Student: The target is the UBX domain of human FAS-associated factor 1: NAEPVSKLRIRTPSGEFLERRFLASNKLQIVFDFVASKGFPWDEYKLLSTFPRRDVTQLDPNKSLLEVKLFPQETLFL

The starting antibody Fv, numbered sequentially along each chain, is: VH: QVQLVQSGAEVKKPGSSVKVSCKASGYTFTDYDIHWVRQAPGQGLEWMGIIVHEYDARYYNQRFKGRVTITADESTSTAYMELSSLRSEDTAVYYCARGLEVEDDIEYWGQGTLVTVSS VL: DIVMTQTPLSLSVTPGQPASISCRSSQSLLDKLGSVNLHWYLQKPGQSPQLLIYKVSNRASGVPDRFSGSGSGTDFTLKISRVEAEDVGVYYCMQVSNKSATFGQGTKLEIK

Modelled complex:
Amino acid sequence: NAEPVSKLRIRTPSGEFLERRFLASNKLQIVFDFVASKGFPWDEYKLLSTFPRRDVTQLDPNKSLLEVKLFPQETLFL
Amino acid sequence: QVQLVQSGAEVKKPGSSVKVSCKASGYTFTDYDIHWVRQAPGQGLEWMGIIVHEYDARYYNQRFKGRVTITADESTSTAYMELSSLRSEDTAVYYCARGLEVEDDIEYWGQGTLVTVSS
Amino acid sequence: DIVMTQTPLSLSVTPGQPASISCRSSQSLLDKLGSVNLHWYLQKPGQSPQLLIYKVSNRASGVPDRFSGSGSGTDFTLKISRVEAEDVGVYYCMQVSNKSATFGQGTKLEIK
Repeated sequence: NAEPVSKLRIRTPSGEFLERRFLASNKLQIVFDFVASKGFPWDEYKLLSTFPRRDVTQLDPNKSLLEVKLFPQETLFL
Repeated sequence: QVQLVQSGAEVKKPGSSVKVSCKASGYTFTDYDIHWVRQAPGQGLEWMGIIVHEYDARYYNQRFKGRVTITADESTSTAYMELSSLRSEDTAVYYCARGLEVEDDIEYWGQGTLVTVSS
Repeated sequence: DIVMTQTPLSLSVTPGQPASISCRSSQSLLDKLGSVNLHWYLQKPGQSPQLLIYKVSNRASGVPDRFSGSGSGTDFTLKISRVEAEDVGVYYCMQVSNKSATFGQGTKLEIK
């Protein structure tokens, strides 16, 4: 059995999407590291889910993607 | 003054579709979400869906099983809700409504559009 | 899906007396950031609904201070300290979570 995978789409301010698959067991910090590597450091950008609007960067970065409900897929916004 | 003005009442046959418009004024259209809510005669409010303009995201009440499509035309500041495969139980007043700033509540409501589905 | 249950469904109140309306959710509305998206609306006869209270306890603009909201977790209450004739209508709670929103069934308030 393959480990569960989280598919994340992250819309940048320009309207383009960053897409990546992560293990559901990965720590949330890996997502922050990914968007930072693309030019969106977490000390300058929020990472939002919508409806309700929540700033994911305020969550505990040591929790897994499964624990913070970024599984099996999610679209986030910078 | 924030205003949401909806299209007029419609009478439809079962199996057809209806598209209700909602023209917004008095604010920057794309800064706020638009909800659609309906109310059958003598019944309570039922949330249908939302368009989140800022992120081009749409979320729908699963009860409608994909029969609802919410769209918007930014150039005319108009949101649309289309309900397909109409049934008699879809007879209701349909409201568009805008939330507070970027909050997930609803503050401003349109006047409502009566859609009657009868054979 | 989260079910929102309002009690009572109908309420008849003498002017000047208090009223209390309960809204209960089938699961906790507290999100991981400590926020609760629970709102109250009033629909007066023949009108579109209007926002009364947002995020449990915050009064919307123009709403008299005789209206108050409270609650946490699964149990929420709207109180009217002194009911007036203009308060007649149907009161709804609404929750927002998980890309969805749900209204309670409504509570009809009448003057006795």

Tutor: All the structures and binding changes here are computed, not measured.

Student: Relative to the start, would VH Y55K be expected to raise or lower binding?

Tutor: Lower it, most likely. In CDR-H2, Y55 rests against target L48, T50 and F77, and its backbone hydrogen-bonds to target R11. With lysine, the binder has no reliable placement. This largely nonpolar patch probably suits a ring better than a flexible, charged chain. The start remains the running best.

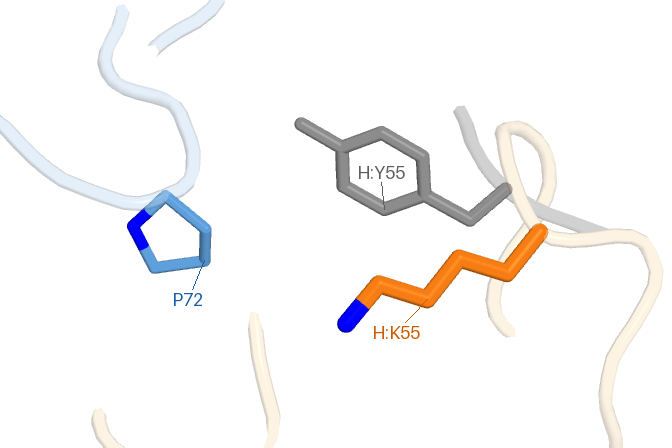
VH Y55K near target P72, with the old binder overlaid on the new pose (old side chain gray, new orange, target blue). The close-ups each come from a single predicted structure, whose polar contacts are dashed; a bond that most other predictions lack is treated as absent in the text.

Student: With VH V52I + VL K32E, is binding tightened or loosened?

Tutor: Tightened greatly, by the prediction, making this the running best. In CDR-L1, K32 sits near a like charge, target K63, whereas E32 forms salt bridges with target R54 and K69. Position 52 in CDR-H2 only grazes the target either way. Placing an acid among basic residues is the likelier explanation, though the pair doesn't isolate it.

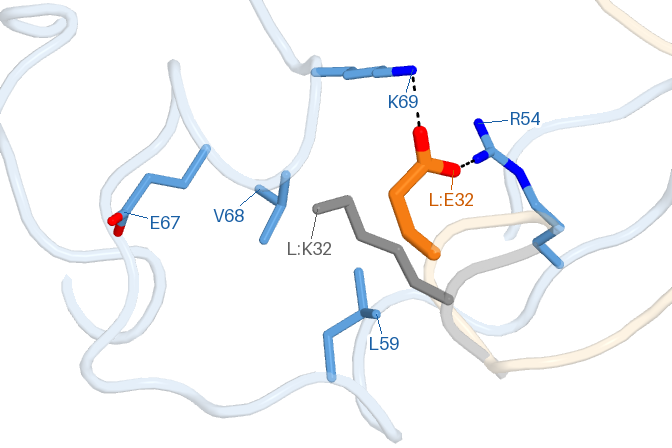
VL K32E with target R54, L59, E67, V68 and K69.

Student: Is VH D33W + VL L33V something I'd regret ordering?

Tutor: Probably; predicted binding gets worse. In CDR-H1, tryptophan lies against target R53 but cannot replace the aspartate's salt bridge to it. In CDR-L1, the shorter valine keeps target R54 and L59 but loses Q58. VH Y55 also slips off target L48 and T50, so blame is hard to assign.

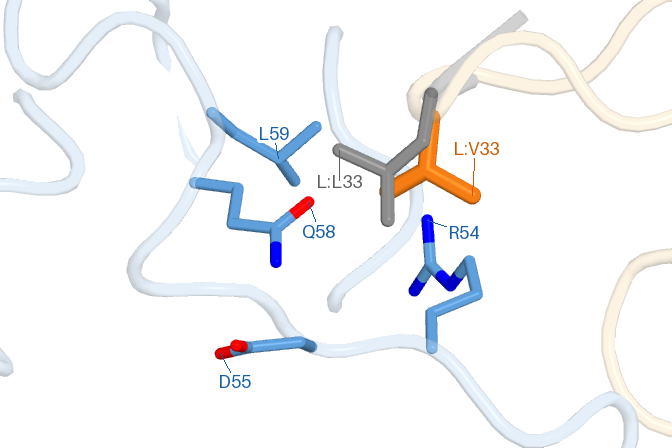
VL L33V with target R54, D55, Q58 and L59.

Student: Is the VL L33Q + VL S100Q variant worse at binding than the running best?

Tutor: Yes, slightly worse, as modelled. VL Q33 keeps the contact with target R54 but loses Q58 and L59, while position 100 in CDR-L3 merely brushes target F51 in either form. The lost leucine packing may be the cost.

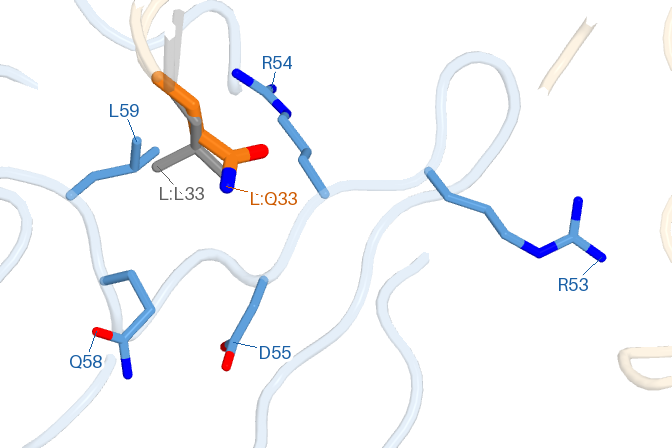
VL L33Q with target R53, R54, D55, Q58 and L59.

Student: Would VH E101D + VL L33D be expected to raise or lower binding?

Tutor: Lower it, most likely. D101 in CDR-H3 gains a salt bridge with target R53, but VL D33 scarcely reaches target R54 and L59. VH D104 also loses its contact with target P52 and its hydrogen bond to the R53 backbone. New charge pairing apparently doesn't cover those losses.

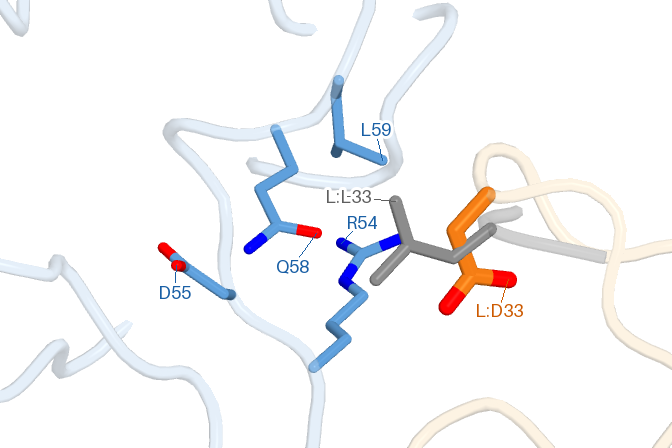
VL L33D with target R54, D55, Q58 and L59.

Student: Does VH D104N + VL D31N tighten or loosen binding?

Tutor: It loosens it, by the look of the prediction. In CDR-H3, N104 still meets target F51 and P52 and hydrogen-bonds to the R53 backbone, but the neutral amide gives up the R53 salt bridge. VL position 31 has no lasting contact either way, so I suspect the charge lost at VH 104.

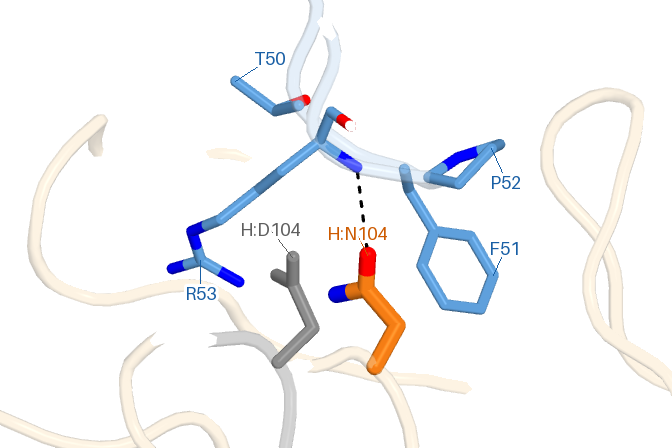
VH D104N with target T50, F51, P52 and R53.

Student: Would I regret ordering VH Y55I + VH E101D?

Tutor: Probably; binding is expected to weaken. VH I55 touches target T50 and T75 but misses L48 and F77, and here VH D101 makes no consistent contact. VH Y59 also loses its hold on target T50 and F51. This again suggests a role for the ring at VH 55, without isolating it.

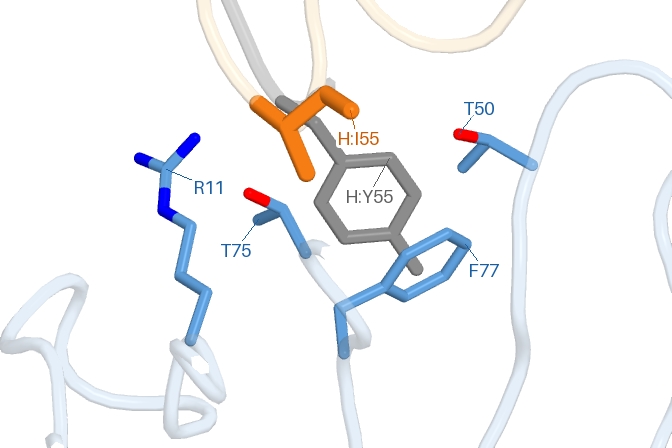
VH Y55I with target R11, T50, T75 and F77, the old binder overlaid on the new pose.

Student: Is the VH H35Y variant worse at binding than the running best?

Tutor: No, it's predicted to be slightly better, and it becomes the running best. Histidine and tyrosine both sit against target F51 from this CDR-H1 position. The larger ring may fit the phenylalanine more snugly, though the contacts show no difference.

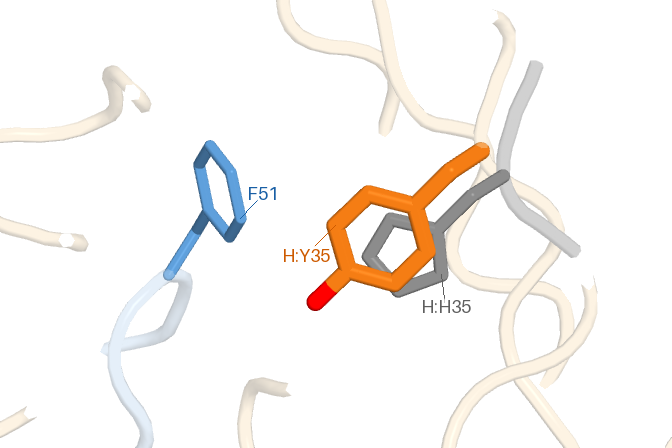
VH H35Y with target F51.

Student: Should I expect VL K99T + VL S100L to raise or lower binding?

Tutor: Lower it sharply, the prediction says. In CDR-L3, K99 hydrogen-bonds to the backbone of target T50 and F51 and forms a salt bridge with target E74, while VL S100 only skims F51. The variant has no dependable bound arrangement, so blaming the lost lysine is an inference.

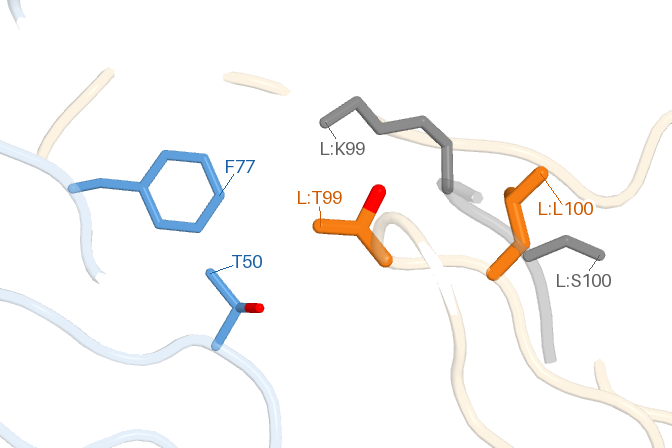
VL K99T + VL S100L with target T50 and F77, the old binder overlaid on the new pose.

Student: With VH V102G, is binding tightened or loosened?

Tutor: Slightly tightened, as modelled, so this is now the running best. The CDR-H3 valine has no stable contact, while glycine just reaches target R53. The backbone of VH E103 gains a hydrogen bond to R53, although VH E54 loses its salt bridge there. Glycine's flexibility may let the loop settle around the arginine.

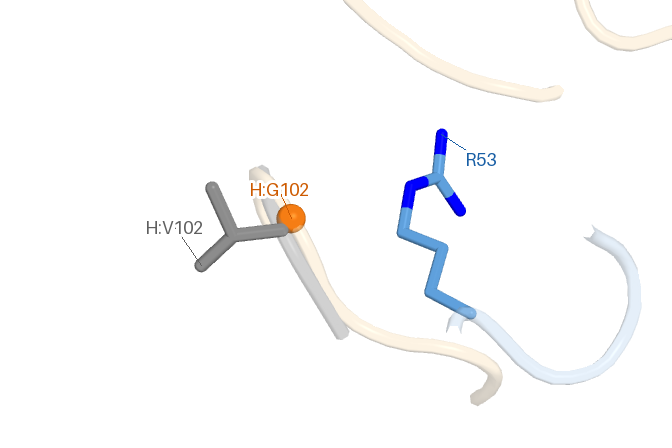
VH V102G with target R53.

Student: Is VH D104Y something I'd regret, binding-wise?

Tutor: Probably; computed binding gets worse. The aspartate lies against target P52 and holds R53 by a salt bridge and a hydrogen bond to its backbone. Tyrosine keeps none of this, and new contacts from VH E54 and E101 don't appear to compensate. A small acid seems to suit this spot.

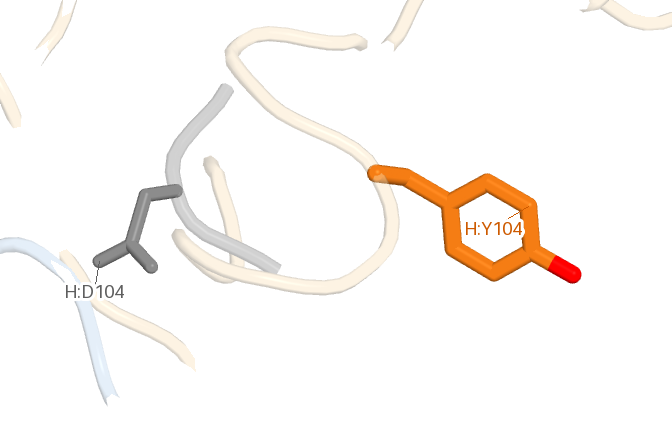
VH D104Y, with the old binder overlaid on the new pose.

Student: Does the VH I52G variant bind worse than the running best?

Tutor: No, they're predicted to be comparable, so I52 stays. Its glancing contacts with target T50, F51 and R53 vanish, but CDR-H2 adjusts: VH H53 replaces Y55 in bonding to target R11, and VH E54 reaches target R53 and F77. That tolerance supports VL K32E as the main source of the earlier paired gain.

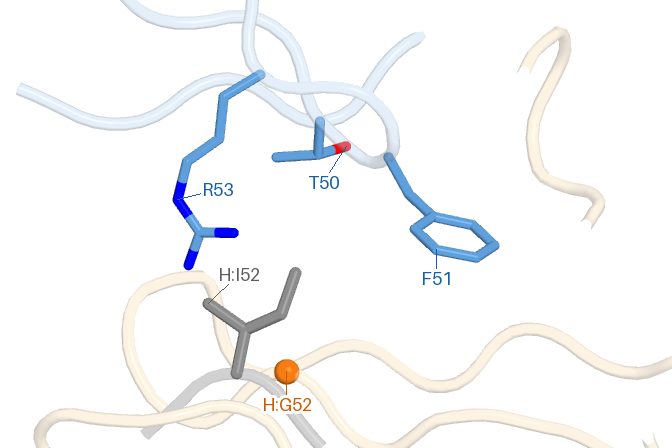
VH I52G with target T50, F51 and R53.

Student: Would VL N98L + VL K99H be expected to raise or lower binding?

Tutor: Neither; it would likely leave binding unchanged, and the running best stands. VL H99 preserves the bonds to the backbone of target T50 and F51, and meets target E74 with a hydrogen bond and packing in place of the salt bridge. VL L98 stays peripheral. A polar partner for E74 may be enough.

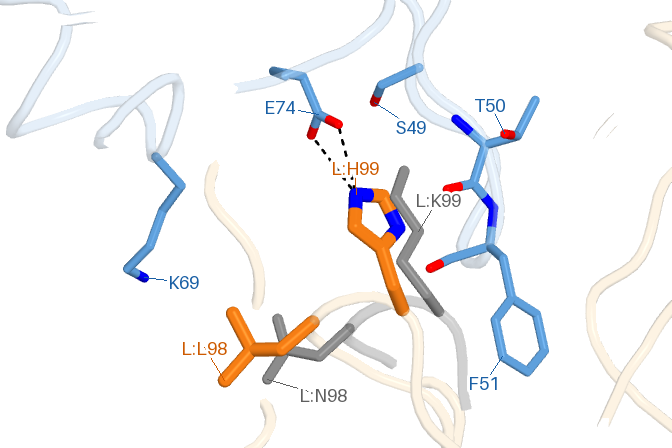
VL N98L + VL K99H with target S49, T50, F51, K69 and E74.

Student: With VL S100Q alone, is binding tightened or loosened?

Tutor: Seemingly neither, in the prediction, so it isn't carried forward. Both side chains make only faint contact with target F51. This points to VL L33Q as the cause of their slight joint loss, although the background has since changed.

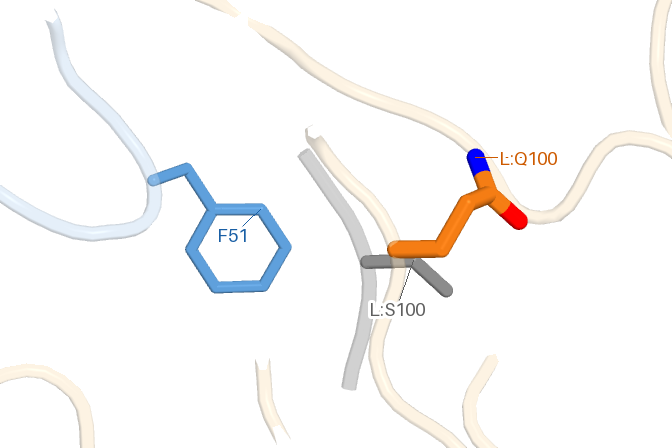
VL S100Q with target F51.

Student: Would I regret ordering VH E103Q?

Tutor: Not really; predicted binding is about the same, and the running best keeps E103. This CDR-H3 residue bonds to target R53 through its own backbone, as glutamine also does, so the negative charge looks dispensable.

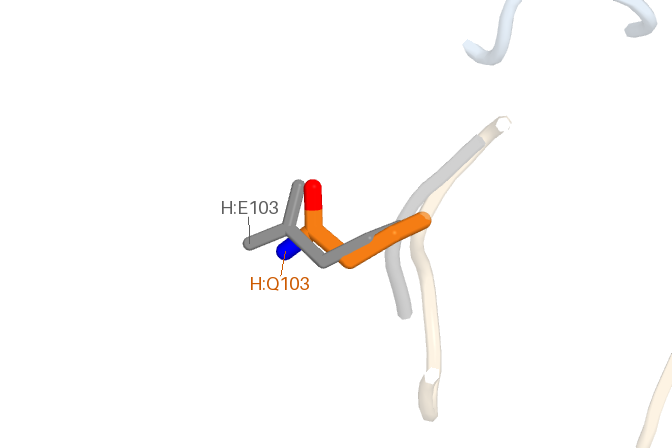
A close-up of VH E103Q.

Student: Is the VL S97L + VL K99F variant worse at binding than the running best?

Tutor: Yes, far worse by prediction, with no trustworthy placement on the target. VL S97 only grazes target P52, whereas VL K99 engages target T50, F51 and E74. Phenylalanine's side chain cannot hydrogen-bond as lysine's or histidine's can, which may explain it, though leucine could also disturb CDR-L3.

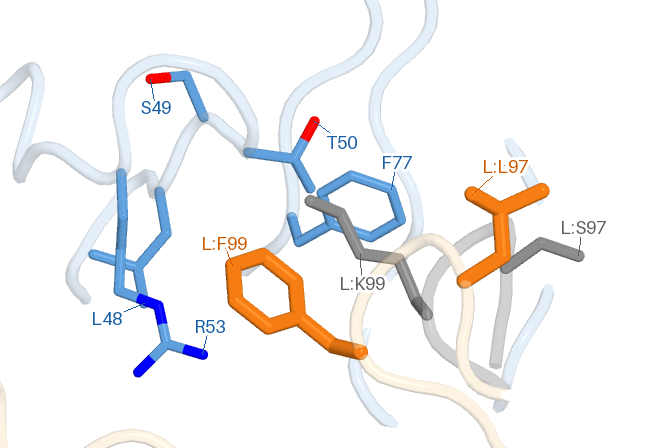
VL S97L + VL K99F with target L48, S49, T50, R53 and F77, the old binder overlaid on the new pose.

Student: Would VL A101F be expected to raise or lower binding?

Tutor: Lower it, most likely. From CDR-L3, phenylalanine presses against target F51, which alanine hardly reaches. But VH Y35 loses its own contact with F51, and VH E103 loses its bond to target R53. The new ring seems to crowd an already filled pocket.

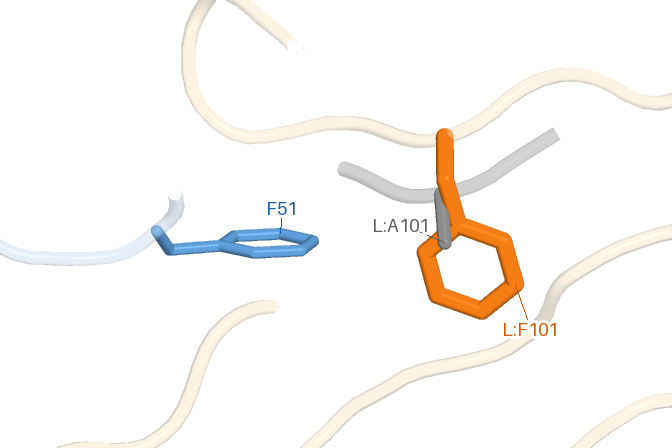
VL A101F with target F51.

Student: Does VH E103K tighten or loosen binding?

Tutor: It loosens it, as modelled. The backbone hydrogen bond to target R53 goes, as does the one from VH Y55 to target R11. Since neutral glutamine is tolerated, repulsion between lysine and R53 is a plausible cause.

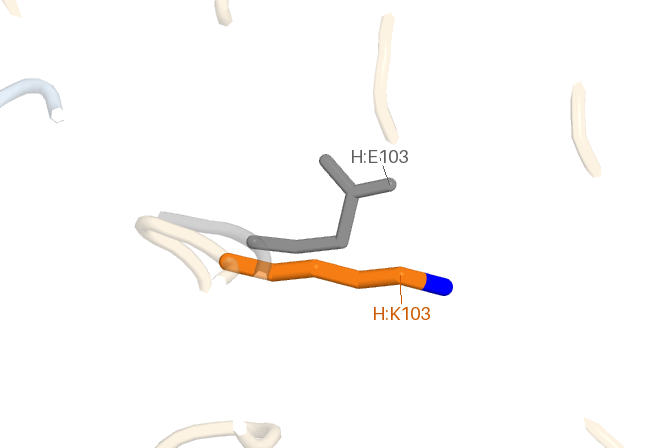
A close-up of VH E103K.

Student: Is VH Y59W a substitution I'd regret ordering?

Tutor: Probably; predicted binding drops. In CDR-H2, tryptophan keeps tyrosine's hydrogen bond to target T50 and its contact with F51, so its own contacts don't explain the result. VL K99 does lose its packing against F51, perhaps because of the added bulk.

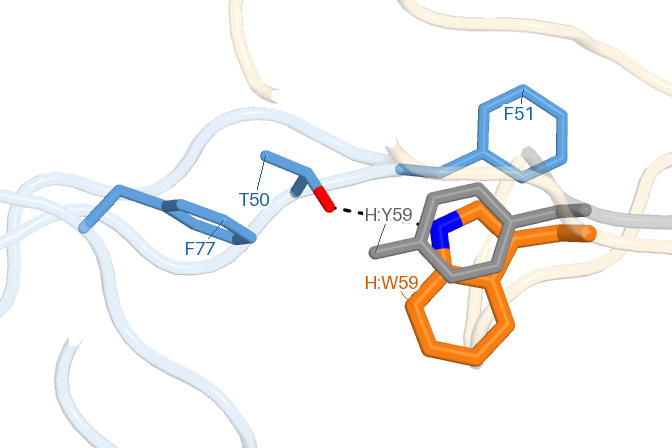
VH Y59W with target T50, F51 and F77.

Student: Which design comes out best overall?

Tutor: The one carrying VH H35Y + VH V52I + VH V102G + VL K32E. It is predicted to bind far better than the start, with moderate confidence in its interface. Its sequence is: VH: QVQLVQSGAEVKKPGSSVKVSCKASGYTFTDYDIYWVRQAPGQGLEWMGIIIHEYDARYYNQRFKGRVTITADESTSTAYMELSSLRSEDTAVYYCARGLEGEDDIEYWGQGTLVTVSS VL: DIVMTQTPLSLSVTPGQPASISCRSSQSLLDELGSVNLHWYLQKPGQSPQLLIYKVSNRASGVPDRFSGSGSGTDFTLKISRVEAEDVGVYYCMQVSNKSATFGQGTKLEIK

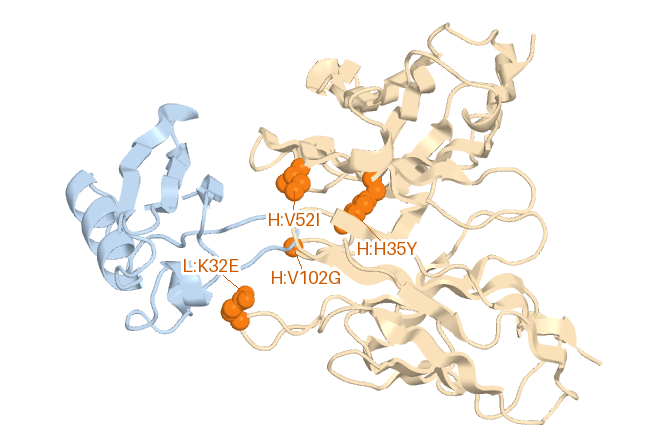
The final complex, with the target pale blue, the binder pale orange and side chains that differ from the start as orange spheres.

Student: So what does this target want from a binder?

Tutor: The predictions favor a close grip on the target loop from T50 to R54. Target F51 takes an aromatic and aliphatic pocket of VH Y35, W47, I50 and Y59 with VL V96. The target's basic residues favor acids: VH D33 and D104 for R53, and VL E32 for R54 and K69.

They also favor tyrosine at VH 55 for target L48 and F77, probably leucine at VL 33, and a hydrogen-bonding lysine or histidine at VL 99 for target E74. Glycine at VH 102 helps a little, while VH 52 and VL 100 tolerate some change.

They argue against removing the acids that pair with target R53, putting positive charge at VH 103 or VL 32, and adding bulk at VL 101 or VH 59, where the pocket around target F51 already appears full.